User: The target is the bacterial large ribosomal subunit protein uL10.
Target sequence: MNRAQKVEAVQQIGERFGRAAITIATDYRGLNVAEITELRRAIREADGEFLVAKNTLARLAVRDTDAAEIGPLLVGPTGLAFGFSDVVAVAKAVAGFAKEHEALEIKGAVFDGQALSPAQVTQLAAMPSRDELRAKLLALLTTPASMLVRVLAAPAQQMAQVLGARQRQLEEQG
Starting binder: SDEIILDALEAVVDEMEREMREIRRRKSRRSREEEESLKLAVYYVRHYLKEDPPDSEFAQRLIRRLEKVLQ

Reply: Every structure and binding effect discussed here is computed rather than measured.

User: The first trial puts lysine in place of the binder's Tyr48, which packs against the target's Arg130, Leu133 and Leu137. Which way, if any, would binding move?

Reply: Sharply downward, by prediction. Lysine keeps only the Leu133 contact. A thin, positive side chain probably covers these leucines poorly and makes an awkward neighbour for Arg130. The starting design stays as the template, the best so far, on which trials are built.

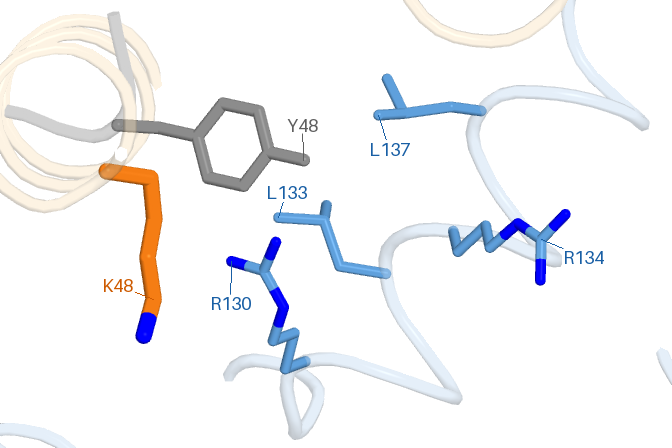
Lysine (orange) in place of Tyr48 (gray), with the target's Arg130, Leu133, Arg134 and Leu137 in blue. Each close-up shows one of several predicted models, with close polar atoms joined by dashes; the text counts only contacts that most of the models share.

User: Next come tyrosine in place of Met16, valine of Leu38, asparagine of Tyr43 and phenylalanine of Tyr44. On the target, Met16 touches Val149, Leu38 touches Ala153, and Tyr43 meets Phe111 and Gln114. Tyr44 sits among Val87, Val88, Met127, Leu133 and Leu152, hydrogen-bonding to the backbone of Pro128 and Arg130. Would this compromise the hold?

Reply: Yes, severely, the prediction says. The binder's Tyr16 and Asn43 both make hydrogen bonds, but Val38 hardly reaches the target, and Phe44 lacks the hydroxyl that bonded to its backbone. That missing anchor may matter, though the replacements cannot be judged separately.

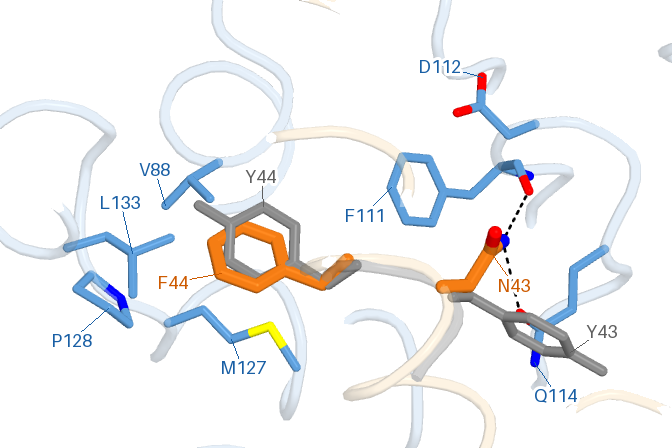
Phenylalanine in place of Tyr44 and asparagine of Tyr43, with the target's Phe111, Gln114, Met127 and Pro128.

User: Take valine in place of Ile4, which rests on the target's Leu138 from the first helix. Is this variant predicted to be better?

Reply: No, comparable. Valine keeps the contact, so isoleucine's extra carbon seems to add little. The template is unchanged.

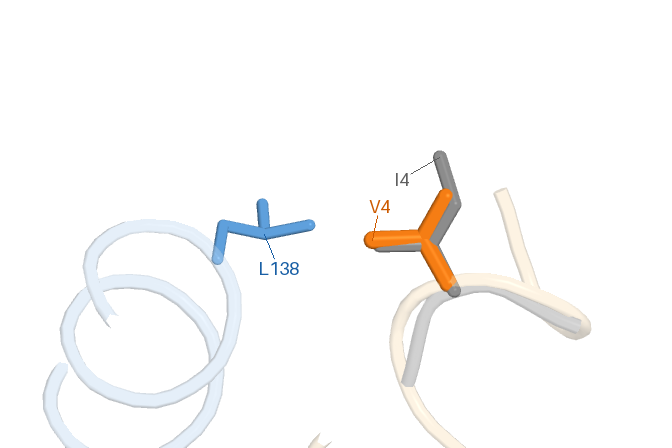
Valine in place of Ile4, beside the target's Leu138.

User: Now phenylalanine in place of both Asp2 and Leu40, leucine of Val12 and arginine of Lys50. Asp2 and Val12 only graze the target, Leu40 lies against its Leu116, Gln120, Gln123, Leu124 and Met127, and Lys50 pairs with its Asp112. Is the effect on affinity positive, negative or null?

Reply: Strongly negative, as modelled. Leu12 gains packing, Arg50 keeps the salt bridge, and Phe2 makes no lasting contact. Phe40 loses the target's Gln120, and nearby Ser37 loses its backbone hydrogen bond to the target's Gln123. The ring may fit less well than leucine, but no single cause is isolated.

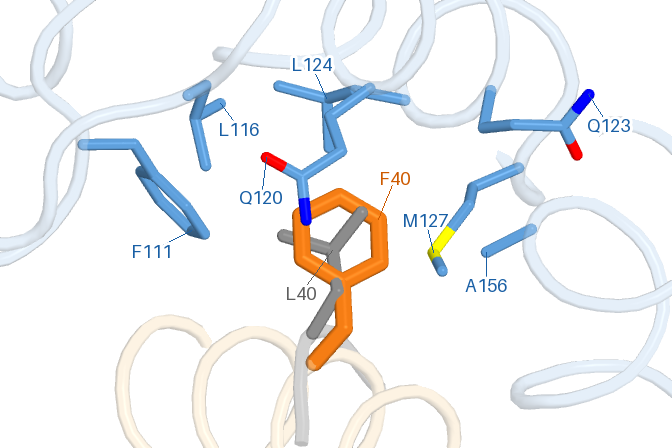
Phenylalanine in place of Leu40, with the target's Leu116, Gln120, Gln123, Leu124 and Met127.

User: Consider methionine in place of Ala8, isoleucine of Tyr43, tyrosine of Arg46 and tryptophan of Tyr48. Ala8 touches the target's Leu137 and Leu140, Arg46 pairs with its Asp112, and Tyr43 and Tyr48 sit as before. Is the binder improved?

Reply: It appears not; predicted binding worsens greatly. Met8 reaches the target's Leu141 and Trp48 keeps tyrosine's partners. However, the Arg46 salt bridge disappears, as do the hydrogen bonds from position 43 and Tyr44 to the target's Gln114 and Arg130 respectively. Added bulk apparently fails to repay those polar losses.

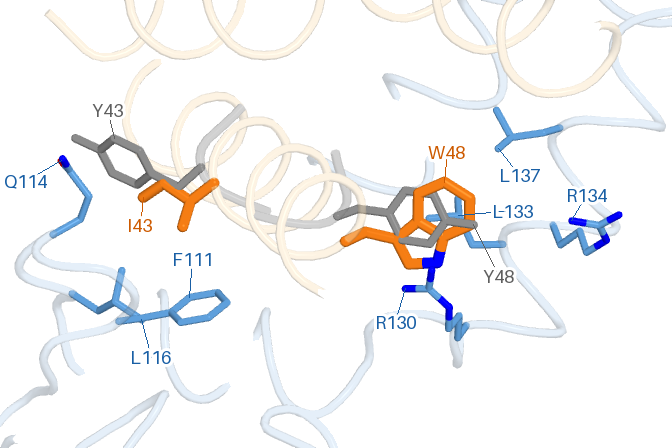
Tryptophan in place of Tyr48 and isoleucine of Tyr43, with the target's Phe111, Gln114, Arg130, Leu133 and Leu137.

User: What about arginine in place of Tyr43, which packs on the target's Phe111 and hydrogen-bonds to its Gln114? Would ordering that give me a better binder?

Reply: Yes, a better one by prediction. Arginine still lies against both residues and adds a salt bridge to the target's Asp112, while the binder's Lys50 gives up its own. A long stem with a positive tip probably suits this mix of aromatic and acidic surface. This becomes the template.

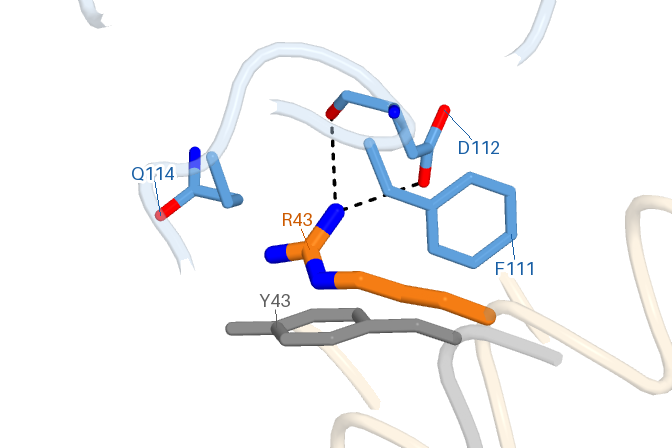
Arginine in place of Tyr43, with the target's Phe111, Asp112 and Gln114.

User: Next are lysine in place of Leu9, alanine of both Glu15 and Ser37, and leucine of Arg43. On the target, Leu9 touches Leu137, Glu15 touches Ser146 and Val149, Ser37 bonds to Gln123, and Arg43 pairs with Asp112. Where would binding go?

Reply: Far downward, in the model. Ala37 keeps the bond, which runs through backbone. Lys9 and Ala15 nearly lose touch with the target, and Leu43 packs but cannot form a salt bridge. These losses plausibly add up.

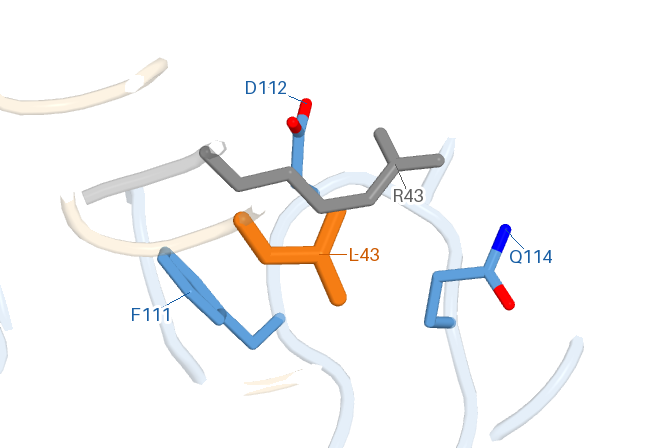
Leucine in place of Arg43, with the target's Phe111, Asp112 and Gln114.

User: Try leucine in place of Val12, phenylalanine of Arg43, tryptophan of Tyr44 and methionine of His47. Val12 makes only glancing contact, Arg43 and Tyr44 hold their polar links, and His47 meets the target's Ser85, Val87 and Phe111. Would the hold suffer?

Reply: Yes, it is expected to suffer badly. Leu12 packs more, but Phe43 loses the salt bridge and Met47 the hydrogen bond to the target's Ser85. Trp44 keeps its bond to the target's Pro128 but loses the one to Arg130 and its packing on Leu133. Hydrophobic contact seems a poor substitute for those links.

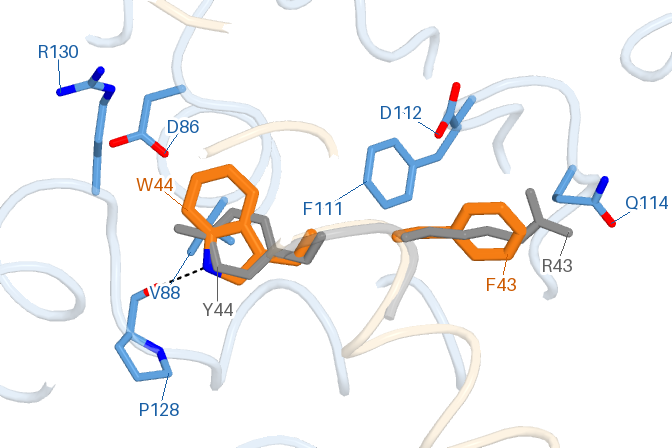
Tryptophan in place of Tyr44 and phenylalanine of Arg43, with the target's Phe111, Asp112, Pro128 and Arg130.

User: Glu51 touches the target's Ser85 and forms a salt bridge with its Arg130. Is glutamine in place of Glu51 predicted to be better?

Reply: No, about equal. Glutamine trades the salt bridge for a hydrogen bond to the backbone of the target's Ser85, and the two may roughly cancel. The template keeps glutamate.

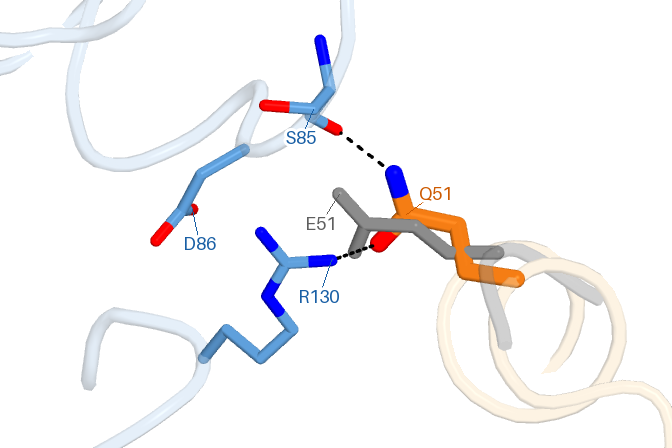
Glutamine in place of Glu51, with the target's Ser85, Asp86 and Arg130.

User: What effect on affinity comes from glutamate in place of Ala8, which faces the target's Leu137 and Leu140?

Reply: A negative one, as computed. Glutamate touches both leucines, but holding a charge against them probably costs it favourable contact with water. The binder's Ile4 also slips off the target's Leu138.

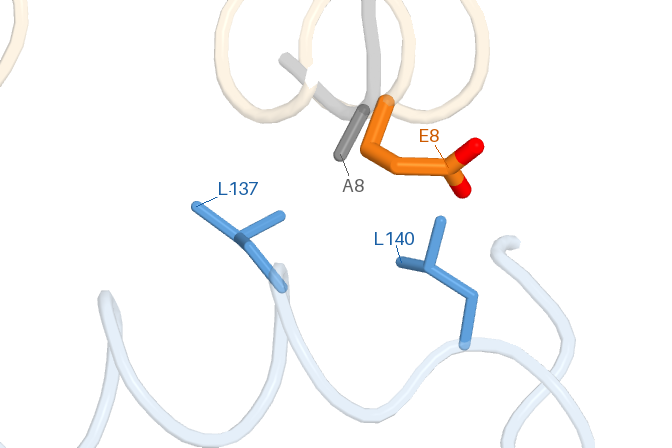
Glutamate in place of Ala8, with the target's Leu137 and Leu140.

User: Tyr44 fills the target's hydrophobic pocket and bonds to the backbone of its Pro128 and Arg130. Does lysine in place of Tyr44 improve the binder?

Reply: It appears not; predicted binding drops steeply. Lysine retains only the target's Val88 and Met127 and makes neither hydrogen bond. Since this replacement comes alone, it points directly to the tyrosine as an anchor, probably through both ring and hydroxyl.

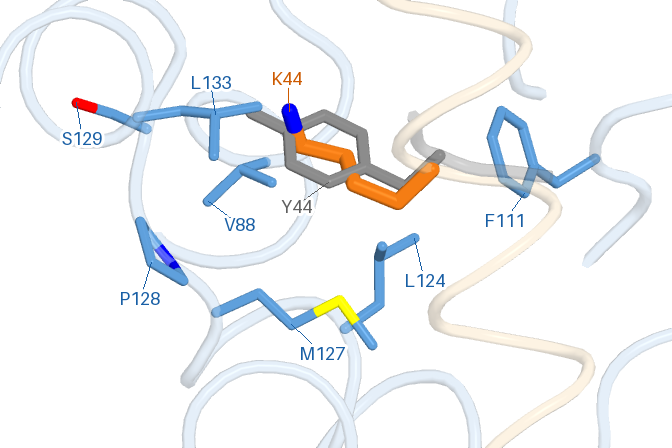
Lysine in place of Tyr44, with the target's Val88, Met127, Pro128 and Leu133.

User: Suppose I order asparagine in place of Ile5, leucine of Tyr44, and tyrosine of both Ala41 and Glu51. On the target, Ile5 touches Arg134, Leu137 and Leu138, Ala41 touches Leu152 and Ala153, Tyr44 fills the pocket and Glu51 pairs with Arg130. Would I get a better binder?

Reply: No, a worse one is predicted. Asn5 hardly makes contact, Tyr51 loses the salt bridge, and Leu44 packs without hydrogen bonds. However, Tyr41 reaches the target's Met127 and Pro128, and the binder's Tyr48 takes over the backbone bonds to Pro128 and Arg130, which may soften the loss.

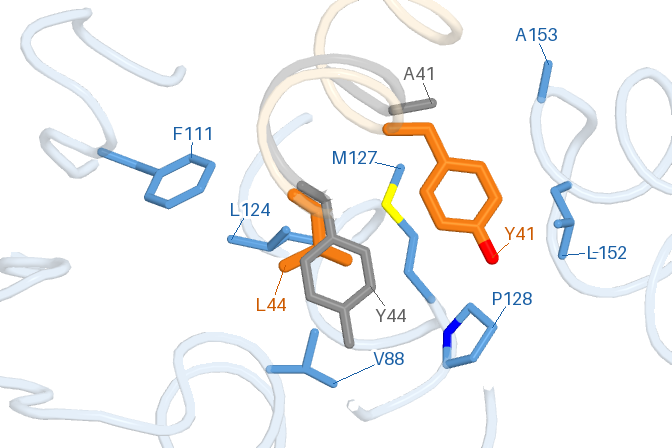
Leucine in place of Tyr44 and tyrosine of Ala41, with the target's Val88, Met127, Pro128 and Leu152.

User: Now methionine in place of Val12, serine of Arg43, isoleucine of Tyr44 and glutamine of His47. Val12 skims the target, while the others bond to its Asp112, Pro128 and Arg130, and Ser85, respectively. Which way does binding move?

Reply: Steeply downward, by prediction. Met12 gains the target's Leu137 and Leu148, but Ser43 and Gln47 keep only its Phe111, and Ile44 packs without hydrogen bonding. Stripping so many polar links from the second helix is the likely cost.

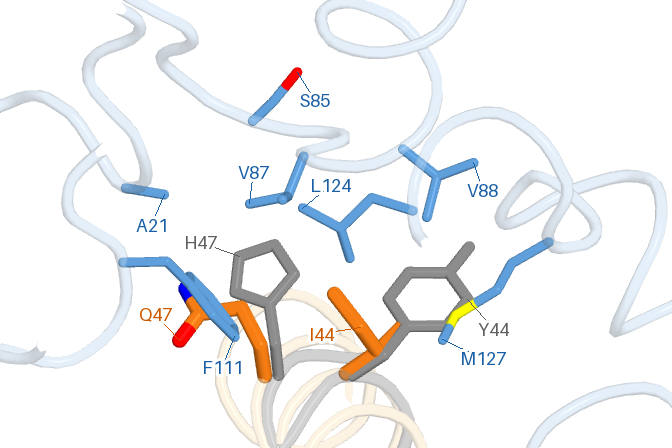
Isoleucine in place of Tyr44 and glutamine of His47, with the target's Ser85, Val87, Val88, Phe111 and Met127.

User: Take alanine in place of Leu9, serine of Glu15, and glutamate of both Arg43 and Asp52. On the target, Leu9 meets Leu137, Glu15 meets Ser146 and Val149, Arg43 pairs with Asp112, and Asp52 with Arg130. Would this compromise the hold?

Reply: Yes, the modelled hold weakens. Glu52 preserves its salt bridge, but Ala9 loses most contact and Ser15 shifts to the target's Ala145. Glu43 sets a negative charge beside the target's Asp112, so repulsion probably contributes.

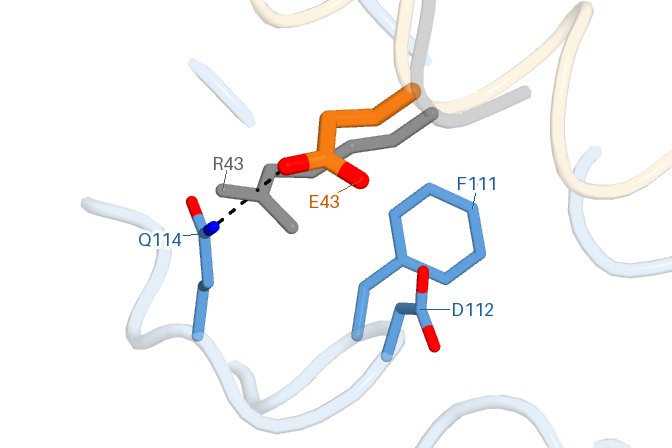
Glutamate in place of Arg43, with the target's Phe111, Asp112 and Gln114.

User: Is lysine in place of Glu15, which rests on the target's Ser146 and Val149, predicted to be better?

Reply: No, worse. Lysine finds no stable contact, and the binder's Leu38 and Ala41 both lose the target's Ala153. Glutamate may help seat this side of the binder, although no salt bridge explains the preference.

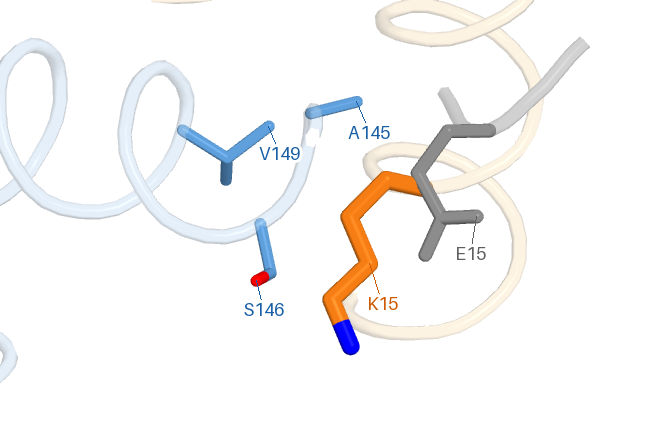
Lysine in place of Glu15, with the target's Ala145, Ser146 and Val149.

User: Consider phenylalanine in place of Leu38, tyrosine of Leu40, leucine of Ala41 and arginine of Tyr44. Leu38 and Ala41 meet the target's Ala153, Leu40 spans its Phe111 to Met127 patch, and Tyr44 fills the pocket. What is the effect on affinity?

Reply: Strongly negative, as predicted. The complex has no reliable modelled arrangement, so new contacts cannot be described. Enlarging neighbouring side chains while charging the pocket position may prevent the helix from seating.

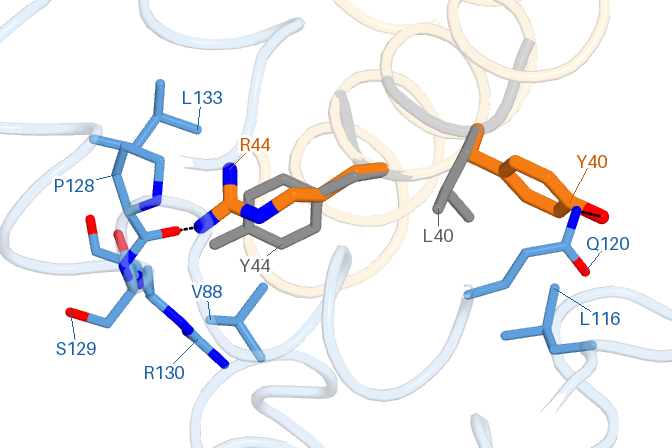
Arginine in place of Tyr44 and tyrosine of Leu40, in an uncertain pose near the target's Val88, Leu116, Gln120 and Pro128.

User: Next are threonine in place of Ile5, glycine of Ala8, glutamine of Glu51 and phenylalanine of Pro53. On the target, Ile5 touches Arg134, Leu137 and Leu138, Ala8 touches Leu137 and Leu140, and Glu51 pairs with Arg130. Pro53, in a loop, has no lasting contact. Is the binder improved?

Reply: It appears so; predicted binding strengthens, and this becomes the template. Thr5 keeps the target's Leu137, Gln51 bonds to its Ser85 backbone, and Gly8 and Phe53 only brush the surface. The binder's Val12 now packs on the target's Leu148, and Arg43 bonds to its Gln114. Smaller side chains may let the first helix settle differently, but the contacts do not clearly explain the gain, and Gln51 alone made little difference.

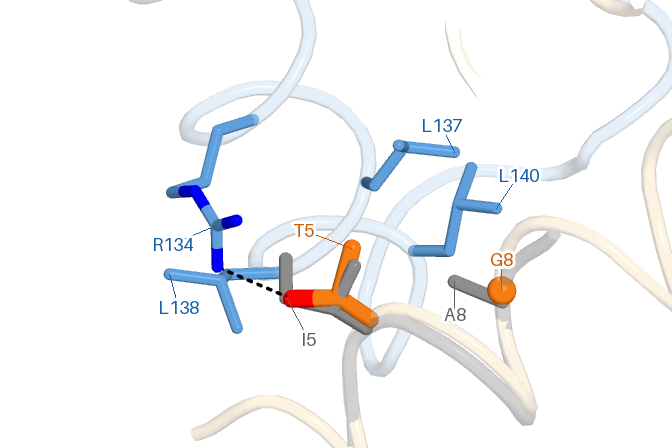
Threonine in place of Ile5 and glycine of Ala8, with the target's Arg134, Leu137, Leu138 and Leu140.

User: Would ordering phenylalanine in place of Glu15, glycine of Ser37, glutamate of Leu38 and alanine of Tyr48 give me a better binder? On the target, Glu15 touches Ser146 and Val149, Ser37 bonds to Gln123, Leu38 touches Ala153, and Tyr48 covers Arg130, Leu133 and Leu137.

Reply: No, a much worse one is expected. Phe15 and Gly37 keep their contacts, but Glu38 and Ala48 scarcely reach the target. Losing the Tyr48 ring probably contributes, given how lysine fared there.

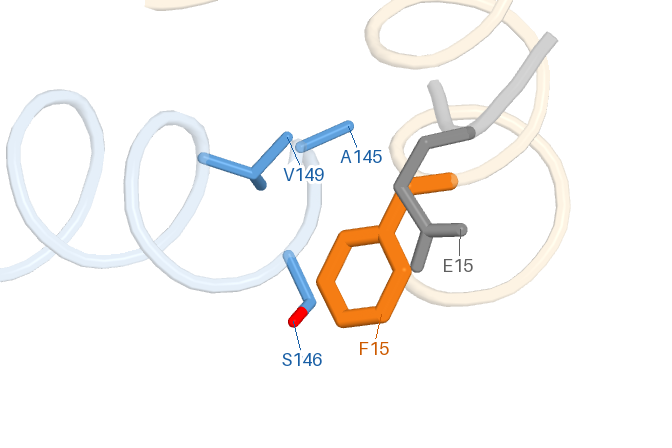
Phenylalanine in place of Glu15, with the target's Ala145, Ser146 and Val149.

User: Which design is best overall?

Reply: The one carrying Thr5, Gly8, Arg43, Gln51 and Phe53. It is predicted to bind far better than the start, with a confidently modelled interface.
Final sequence: SDEITLDGLEAVVDEMEREMREIRRRKSRRSREEEESLKLAVRYVRHYLKQDFPDSEFAQRLIRRLEKVLQ

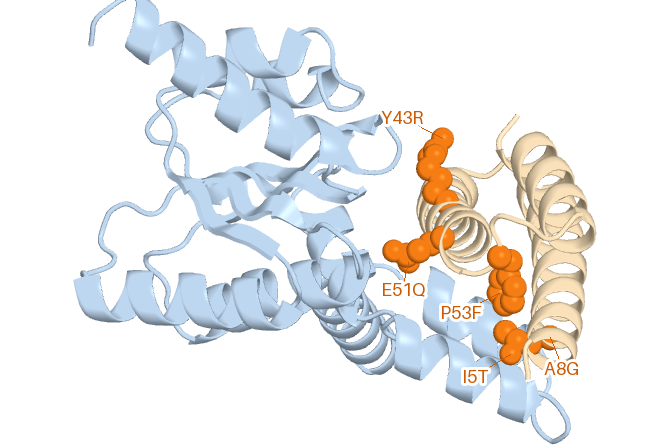
The final complex, with the target pale blue, the binder pale orange and side chains that differ from the start as orange spheres.

User: What does this target want from a binder?

Reply: The predictions favor an interface carried by the second helix. Tyrosine at 44 fills the hydrophobic pocket and bonds to the backbone of the target's Pro128 and Arg130, while tyrosine at 48 covers its Leu133 and Leu137. Arginine at 43 packs on the target's Phe111 and, together with Arg46, pairs with its Asp112. The binder's Leu38, Leu40, Ala41 and His47 supply the surrounding packing, though they were only changed in groups.

On the first helix, the predictions favor a small, uncharged residue at 8 and glutamate over lysine at 15, while position 4 accepts valine or isoleucine. They argue against lysine in place of either anchoring tyrosine, a charge facing the target's Leu137 and Leu140, and probably an acid beside its Asp112 or added bulk that sacrifices hydrogen bonds and salt bridges.